Designing a minibinder against flagellar FliJ

The target was the flagellar protein FliJ from Oceanospirillales. The site lay along two of its helices and the loop between them, and the starting design was a 78-residue minibinder that met it with two helices of its own.

Target sequence: MKRSERLQVVLRLYQRREDQAAEVVSRARGELDEHERQLQQLVDYQRDYHDGANTPGRGVSMAQWRRLQDYIEQLRGIIAQQERQVGLARVELERAQSVWQNAHLERRSMESAIERISKLEQLEQSRQEQKMLDELIQQQQQRQRLQGEN

Starting design: NGISWLIKINRKLLKVLRENRRRRARRLEASDDDDDDDDDDDLKEQIKQYDKIISALEAFEPELLKEYEAAAQQQAQQ

The predicted pose of the binder on its target:
């Protein structure tokens, strides 16, 4: 079995590592998207609140307004927490993408190495075949010369 | 009507907060039973913060409904 053919087994290992890294990227992307969706919901509520609170003629009592302001202040804490979760998810996605990029480059490097080894093996086989053919032709020509001197 | 608007926006916020709390609870249940996982402690604190504001908003809604009914009765008498 040629060395290039034995290395195909190792290449499949690199391909599996690349695929596993790609799965991690996909999960990290999903986590980021979900956290961003949650943040957008909270930001949209805060905007609706500000729009409604600044509309003249709403007629909310001062006591009701004060209680709502207390709840909205607590909401700011939850929004800040969600912003941290988005940041963490983004960092994790970047880390997963870097791991995938490295696995991808390693797989491509192994493929290139195997292609170079296979081409060298093919070239050496062709050289041996030409050498054998040249020897057979030379032997045939020498035999014909000896037979033609009778 | 400001009371009506306040009831509406209070219910909208409760819906969002309950959904986000539920997702965190599912994540906590799906994690391993390893007691030394710092991520689980962070999730528990986040859930506690959600529960605090949800409870406050849930207590607020009956007060708003009572005031809404009183305002509607006063308007009908005029």
């Amino acid at each position: 079995m040629k060395r290039s053919e034995r290395l195909q087994v190792v290449l499949r290992l690199y391909q599996r590592r690349e695929d596993q890294a790609a799965e991690v990227v996909s999960r990290a992307r999903g986590e980021l998207d979900e956290h961003e969706r949650q943040l957008q919901q909270l930001v949209d509520y805060q905007r609706d609140y500000h729009d409604g609170a600044n509309t003249p003629g709403r007629g909310v009592s001062m006591a009701q307004w004060r209680r709502l302001q207390d709840y909205i202040e607590q909401l700011r804490g939850i929004i800040a927490q969600q912003e941290r979760q988005v940041g963490l998810a983004r960092v994790e996605l970047e880390r997963a993408q870097s791991v995938w990029q490295n696995a991808h480059l390693e797989r491509r490097s192994m493929e290139s190495a195997i292609e170079r080894i296979s081409k060298l093996e093919q070239l050496e086989q062709s050289r041996q075949e030409q050498k054998m053919l040249d020897e057979l032709i030379q032997q045939q020509q020498q035999r014909q010369r000896l037979q033609g001197e009778n | 009507n400001g009371i009506s608007w306040l009831i509406k926006i209070n219910r909208k916020l409760l819906k969002v907060l309950r959904e986000n709390r539920r997702r965190r609870a599912r994540r906590l249940e799906a994690s391993d039973d390893d007691d030394d996982d710092d991520d689980d402690d962070d999730l528990k604190e986040q859930i506690k913060q959600y529960d605090k504001i949800i409870s406050a908003l849930e207590a607020f809604e009956p007060e708003l409904l009572k005031e809404y009914e009183a305002a509607a009765q006063q308007q009908a008498q005029q």

All structures and outcomes here were computed, and none was tested by experiment.

At the start, the binder's first helix ran along the target from Glu31, past Tyr45, Asp48 and Tyr49, to the loop at Arg58 and Val60. Its second helix covered target Arg67, Tyr71, Gln74, Leu75 and Ile78. Each round edited the best design so far, called the baseline.

Round 1 tried I9K/R24L, which was predicted to be a weaker binder than the baseline. Binder Ile9 had rested against target Tyr45 and Asp48, and binder Arg24 had hydrogen-bonded to target Gln38 and Gln82. The variant could not be placed reliably on the target, so its contacts were unknown and neither edit could be blamed alone. Both were dropped.

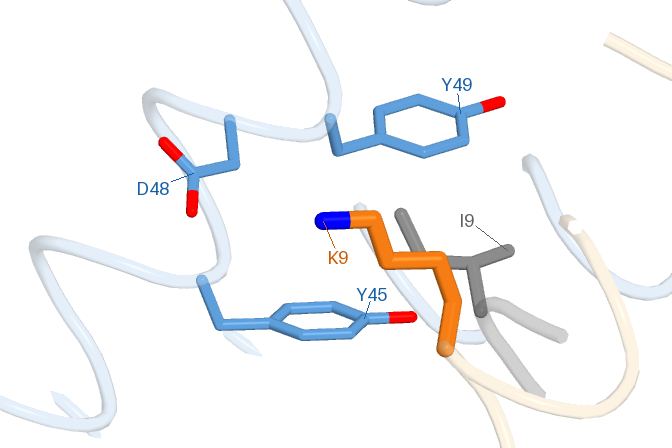
I9K beside target Tyr45, Asp48 and Tyr49, with the old side chain in gray, the new one in orange and target residues in blue. Only one of the repeated predictions is pictured each time, with dashes for its possible hydrogen bonds; a bond that most other predictions lack is treated as absent in the text.

For I53L, in round 2, binding was expected to be far stronger than the baseline's. On the second helix, isoleucine had touched target Gln74, Leu75 and Ile78, whereas leucine met Tyr71, Gln74 and Leu75. Binder Lys12 also gained contact with target Tyr45, while binder Ala56 lost a backbone hydrogen bond to target Tyr71. Leucine is the same size as isoleucine but branches farther from the backbone, so the gain probably came from shape. I53L entered the baseline.

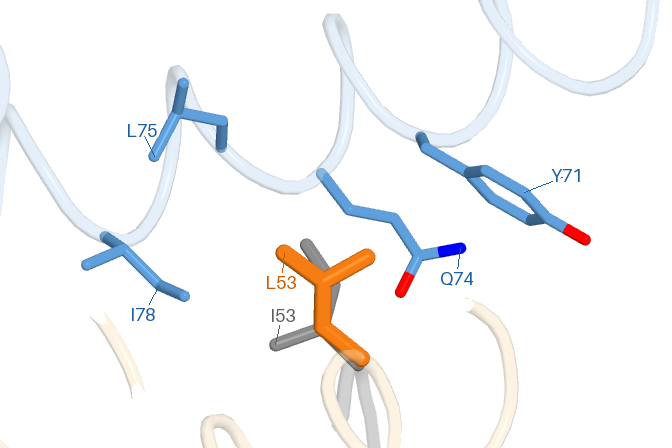
I53L with target Tyr71, Gln74, Leu75 and Ile78.

In round 3, E63A appeared neutral in the predictions and was not kept. Binder Glu63, on the second helix, had formed a salt bridge with target Arg67, which alanine hardly reached. Contacts also shifted along the first helix. The bridge seemed to add little, as is common where water competes for charged groups.

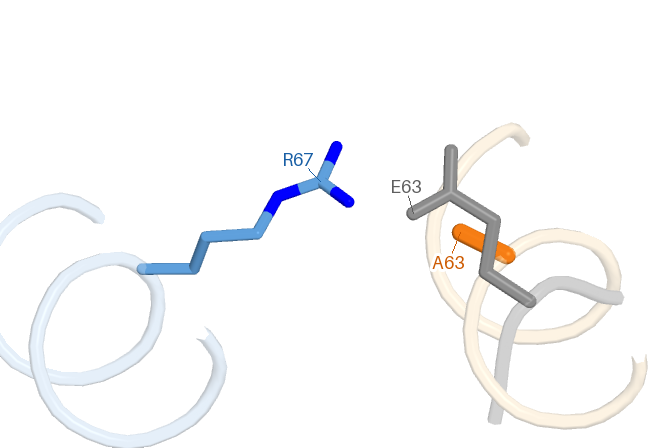
E63A with target Arg67.

For L57Y, in round 4, the model expected binding to fall sharply. Binder Leu57 had lain against target Tyr71; tyrosine kept that contact and added a hydrogen bond to the same residue's backbone. The contacts did not explain the loss, though the larger ring may have been hard to accommodate. Leucine stayed.

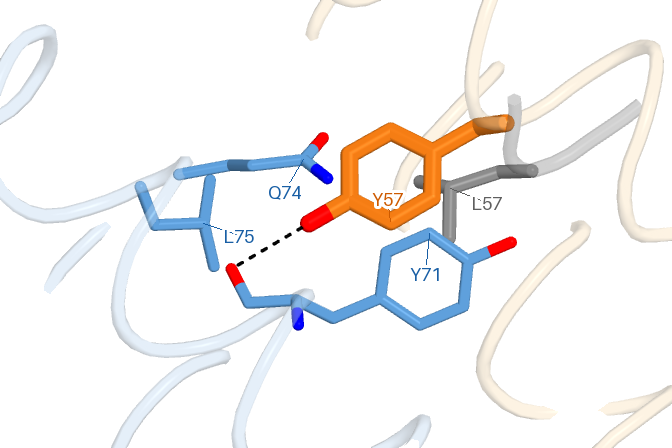
L57Y with target Tyr71, Gln74 and Leu75.

Round 5 tried I9M/V16I, which was modelled as a stronger binder than the baseline. On the first helix, Met9 kept isoleucine's contacts with target Tyr45 and Asp48, reached Tyr49, and hydrogen-bonded through its own backbone to Tyr45. Binder Ile16 kept valine's contact with target Gln41 and added Tyr45. Fuller nonpolar cover of the tyrosines plausibly outweighed binder Leu53 losing touch with target Leu75, though the credit could not be divided. Both edits were carried forward.

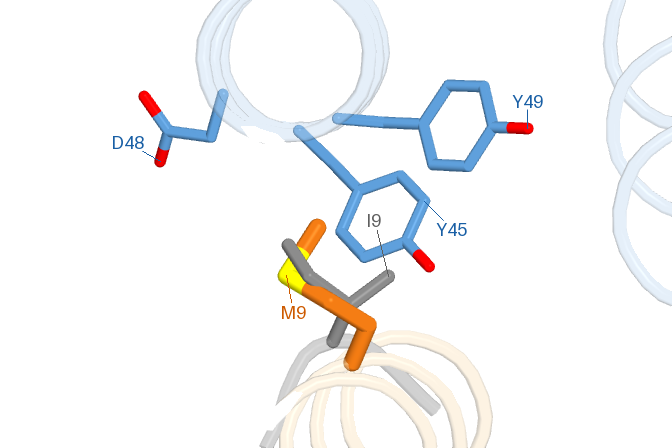
I9M with target Tyr45, Asp48 and Tyr49.

For F60Y, in round 6, binding was expected to be on par with the baseline's. Binder Phe60, on the second helix, had touched target Gln64, Arg67 and Tyr71, and tyrosine retained Arg67 and Tyr71. Its hydroxyl found no hydrogen-bond partner on the target, which may be why it offered nothing. Phenylalanine stayed.

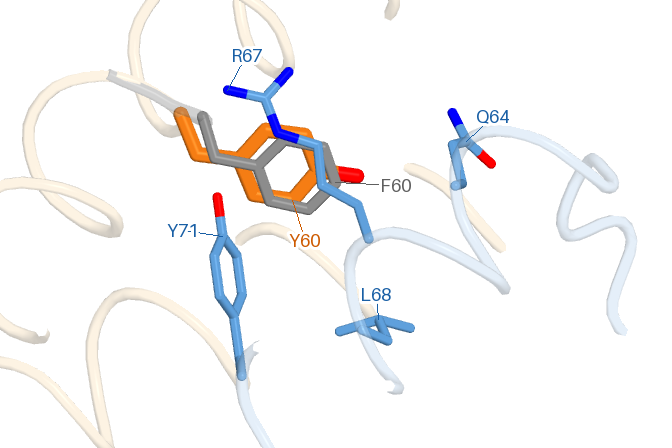
F60Y with target Gln64, Arg67, Leu68 and Tyr71.

In round 7, D39Q appeared to leave predicted binding unchanged. Neither aspartate nor glutamine made lasting contact with the target from this second-helix position, so removing the charge presumably had little to act on. The edit was set aside.

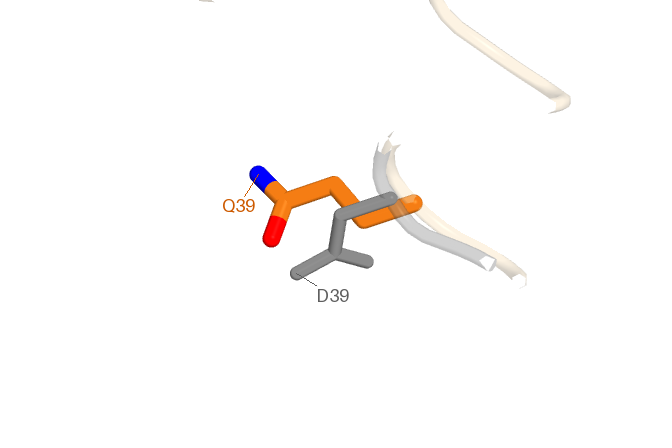
D39Q, with no target residue near enough to be drawn.

For M9Q/L13Y, in round 8, the model expected binding to fall. Of methionine's partners, binder Gln9 retained only target Tyr49. Binder Leu13 had spanned target Tyr45 and Leu75, whereas tyrosine lay against Tyr45 and Asp48, hydrogen-bonding to Asp48 and to the backbone of Asp44 and Tyr45. Binder Lys12 and Ile16 lost target Tyr45, while binder Leu17 and Leu53 picked it up. The new polar bonds apparently did not repay the disturbed packing, and the pair was dropped.

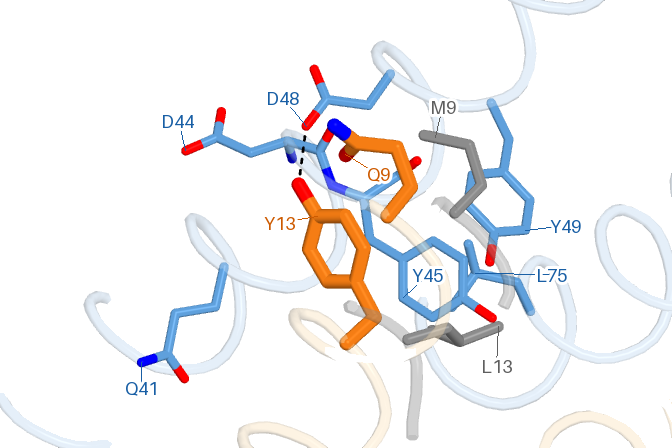
M9Q/L13Y with target Gln41, Asp44, Tyr45, Asp48, Tyr49 and Leu75.

Round 9 tried K12E, which was computed to bind as well as the baseline. Reversing this first-helix charge removed the salt bridge to target Asp48 but preserved contact with Tyr45. That suggested the charge was dispensable, with either side chain's carbon stem able to lie against the ring. Lysine was retained.

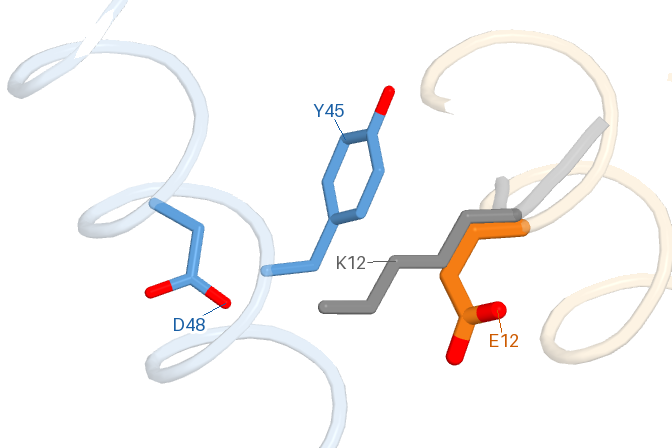
K12E with target Tyr45 and Asp48.

For I3R, in round 10, binding was expected to match the baseline's. Near the start of the first helix, isoleucine had touched Val60 in the target's loop. Arginine instead lay against target Gly59 and hydrogen-bonded to its backbone, apparently an even trade. The baseline did not change.

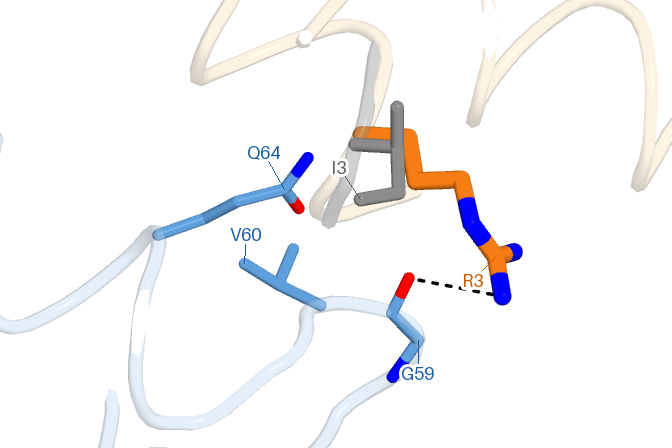
I3R with target Gly59, Val60 and Gln64.

In round 11, R23E appeared neutral in the model and was not adopted. Binder Arg23, far along the first helix, had leaned on target Glu34 and formed a salt bridge with it, while glutamate only grazed Gln38. The bridge from binder Arg27 to target Glu31 also disappeared, so the charge pairs at this end seemed to contribute little.

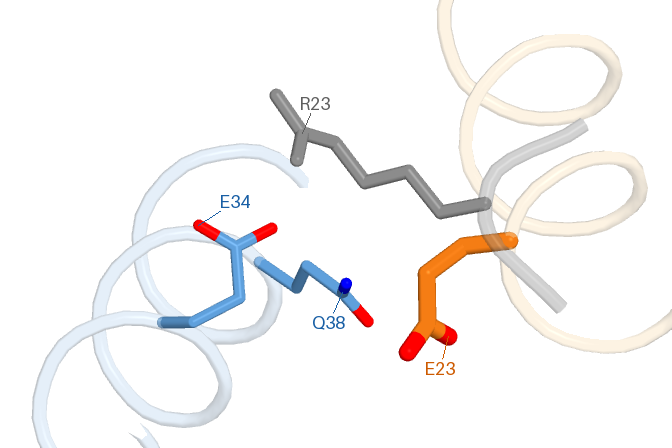
R23E with target Glu34 and Gln38.

For L13V, in round 12, the model expected binding to drop. Valine kept leucine's contact with target Tyr45 but no longer reached Leu75, although binder Leu53 gained target Leu75 and Ile78. The shorter side chain probably filled the space between the target's helices less well, and valine is also less suited to a helix. Leucine stayed.

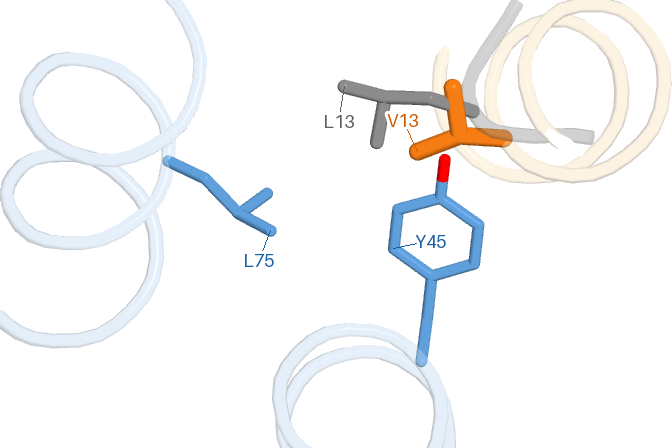
L13V with target Tyr45 and Leu75.

Round 13 tried F60L, which was predicted to be as effective a binder as the baseline. Leucine kept the ring's contacts with target Gln64, Arg67 and Tyr71 and added Leu68. Together with F60Y, this implied that a sizeable, mostly nonpolar side chain sufficed here, aromatic or not. The edit was not carried forward.

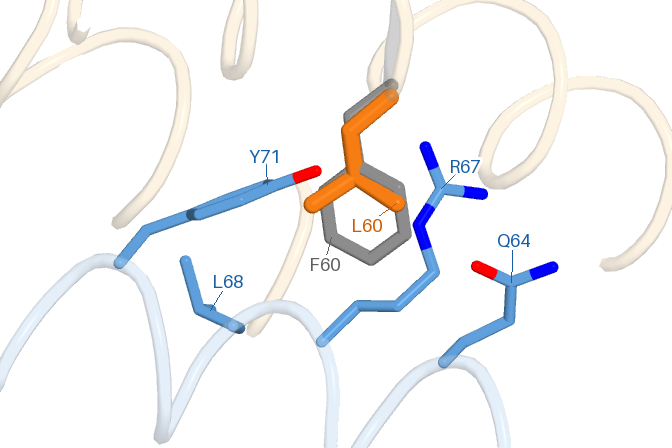
F60L with target Gln64, Arg67, Leu68 and Tyr71.

For L6F/I16H, in round 14, binding was expected to be far weaker than the baseline's. Binder Leu6 had touched target Val60 and Leu68, and phenylalanine kept only Leu68. Binder His16 retained target Gln41 and Tyr45 and added a hydrogen bond to Gln41. Along the same helix, Trp5 lost target Tyr49 and Ala53, and Met9 lost its backbone bond to target Tyr45. One or both rings may have unseated the helix, and the pair was discarded.

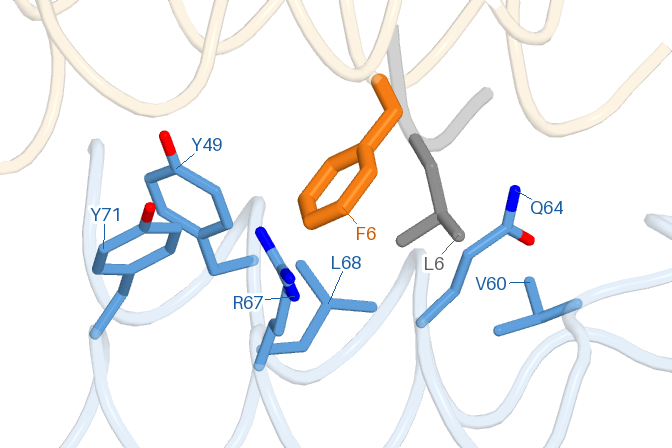
L6F with target Tyr49, Val60, Gln64, Arg67, Leu68 and Tyr71.

In round 15, L6H appeared to boost predicted binding. Histidine gave up leucine's contact with target Leu68, kept Val60, and hydrogen-bonded to the backbone of Arg58. Binder Trp5, Lys52 and Leu53 also gained contact with target Arg58, Gln74 and Leu75, respectively. Loops often leave backbone groups free to pair, so a compact polar ring plausibly helped anchor this end. L6H joined the baseline.

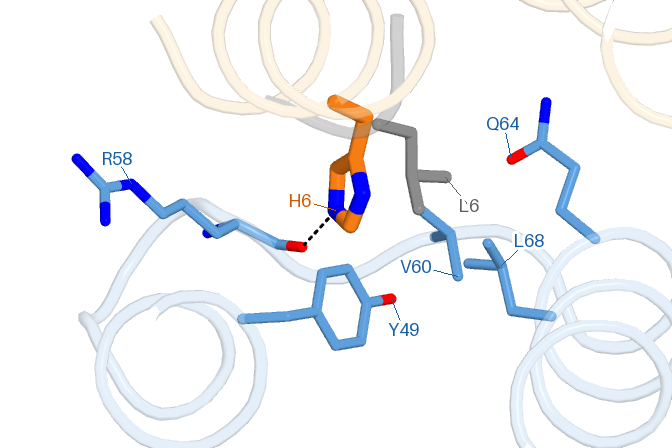
L6H with target Tyr49, Arg58, Val60, Gln64 and Leu68.

For L13V/L17H, in round 16, the model expected binding to fall steeply. Binder position 13 touched target Tyr45 both before and after. Binder Leu17 had only brushed target Leu42 and Ile78, whereas histidine hydrogen-bonded to Tyr71. Binder Trp5 and His6 lost their hold on target Arg58, and binder Lys12 lost its salt bridge. L13V alone had been unfavorable on the previous baseline, and a polar ring among nonpolar neighbors may have added to the cost. Neither edit was kept.

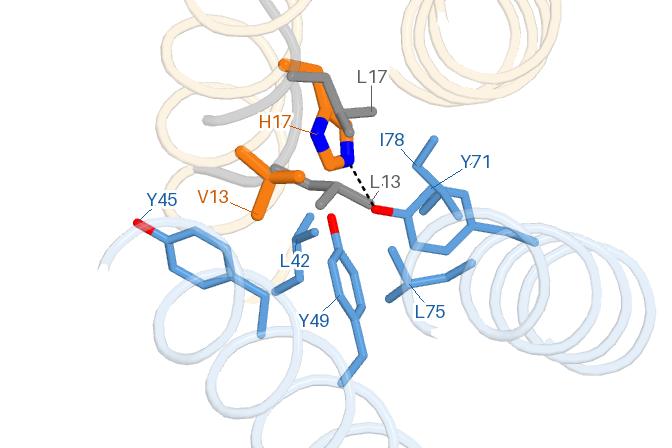
L13V/L17H with target Leu42, Tyr45, Tyr49, Tyr71, Leu75 and Ile78.

The best design overall carried L6H/I9M/V16I/I53L. It was predicted to bind far better than the starting design, and its interface was modelled with confidence.

Final design: NGISWHIKMNRKLLKILRENRRRRARRLEASDDDDDDDDDDDLKEQIKQYDKLISALEAFEPELLKEYEAAAQQQAQQ

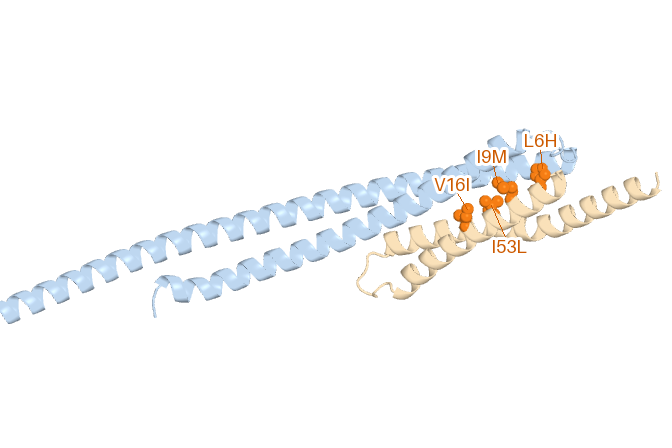
The whole final complex, with the target in pale blue, the binder in pale orange and side chains that differ from the start as orange spheres.

The predictions favored a binder with closely fitted nonpolar side chains around the target's tyrosines. On the second helix, the clearest preference was for Leu53, against target Tyr71, Gln74, Leu75 and Ile78, along with leucine over tyrosine at position 57. On the first helix, they favored Leu13 and the pair Met9 and Ile16, all against target Tyr45. At the target's loop they favored His6, which could hydrogen-bond to the backbone, beside a well-packed Trp5 that was never varied.

Binder position 60 accepted phenylalanine, tyrosine or leucine, positions 3 and 39 tolerated the changes tried, and the salt bridges from positions 12, 23 and 63 could each be given up. The predictions argued against shortening Leu13 or enlarging Leu57 to tyrosine. Less certainly, since these came in pairs, they also argued against polar residues at position 9 and rings at 13, 16 or 17. In this nonpolar middle of the interface, they favored preserving the fit over adding hydrogen bonds.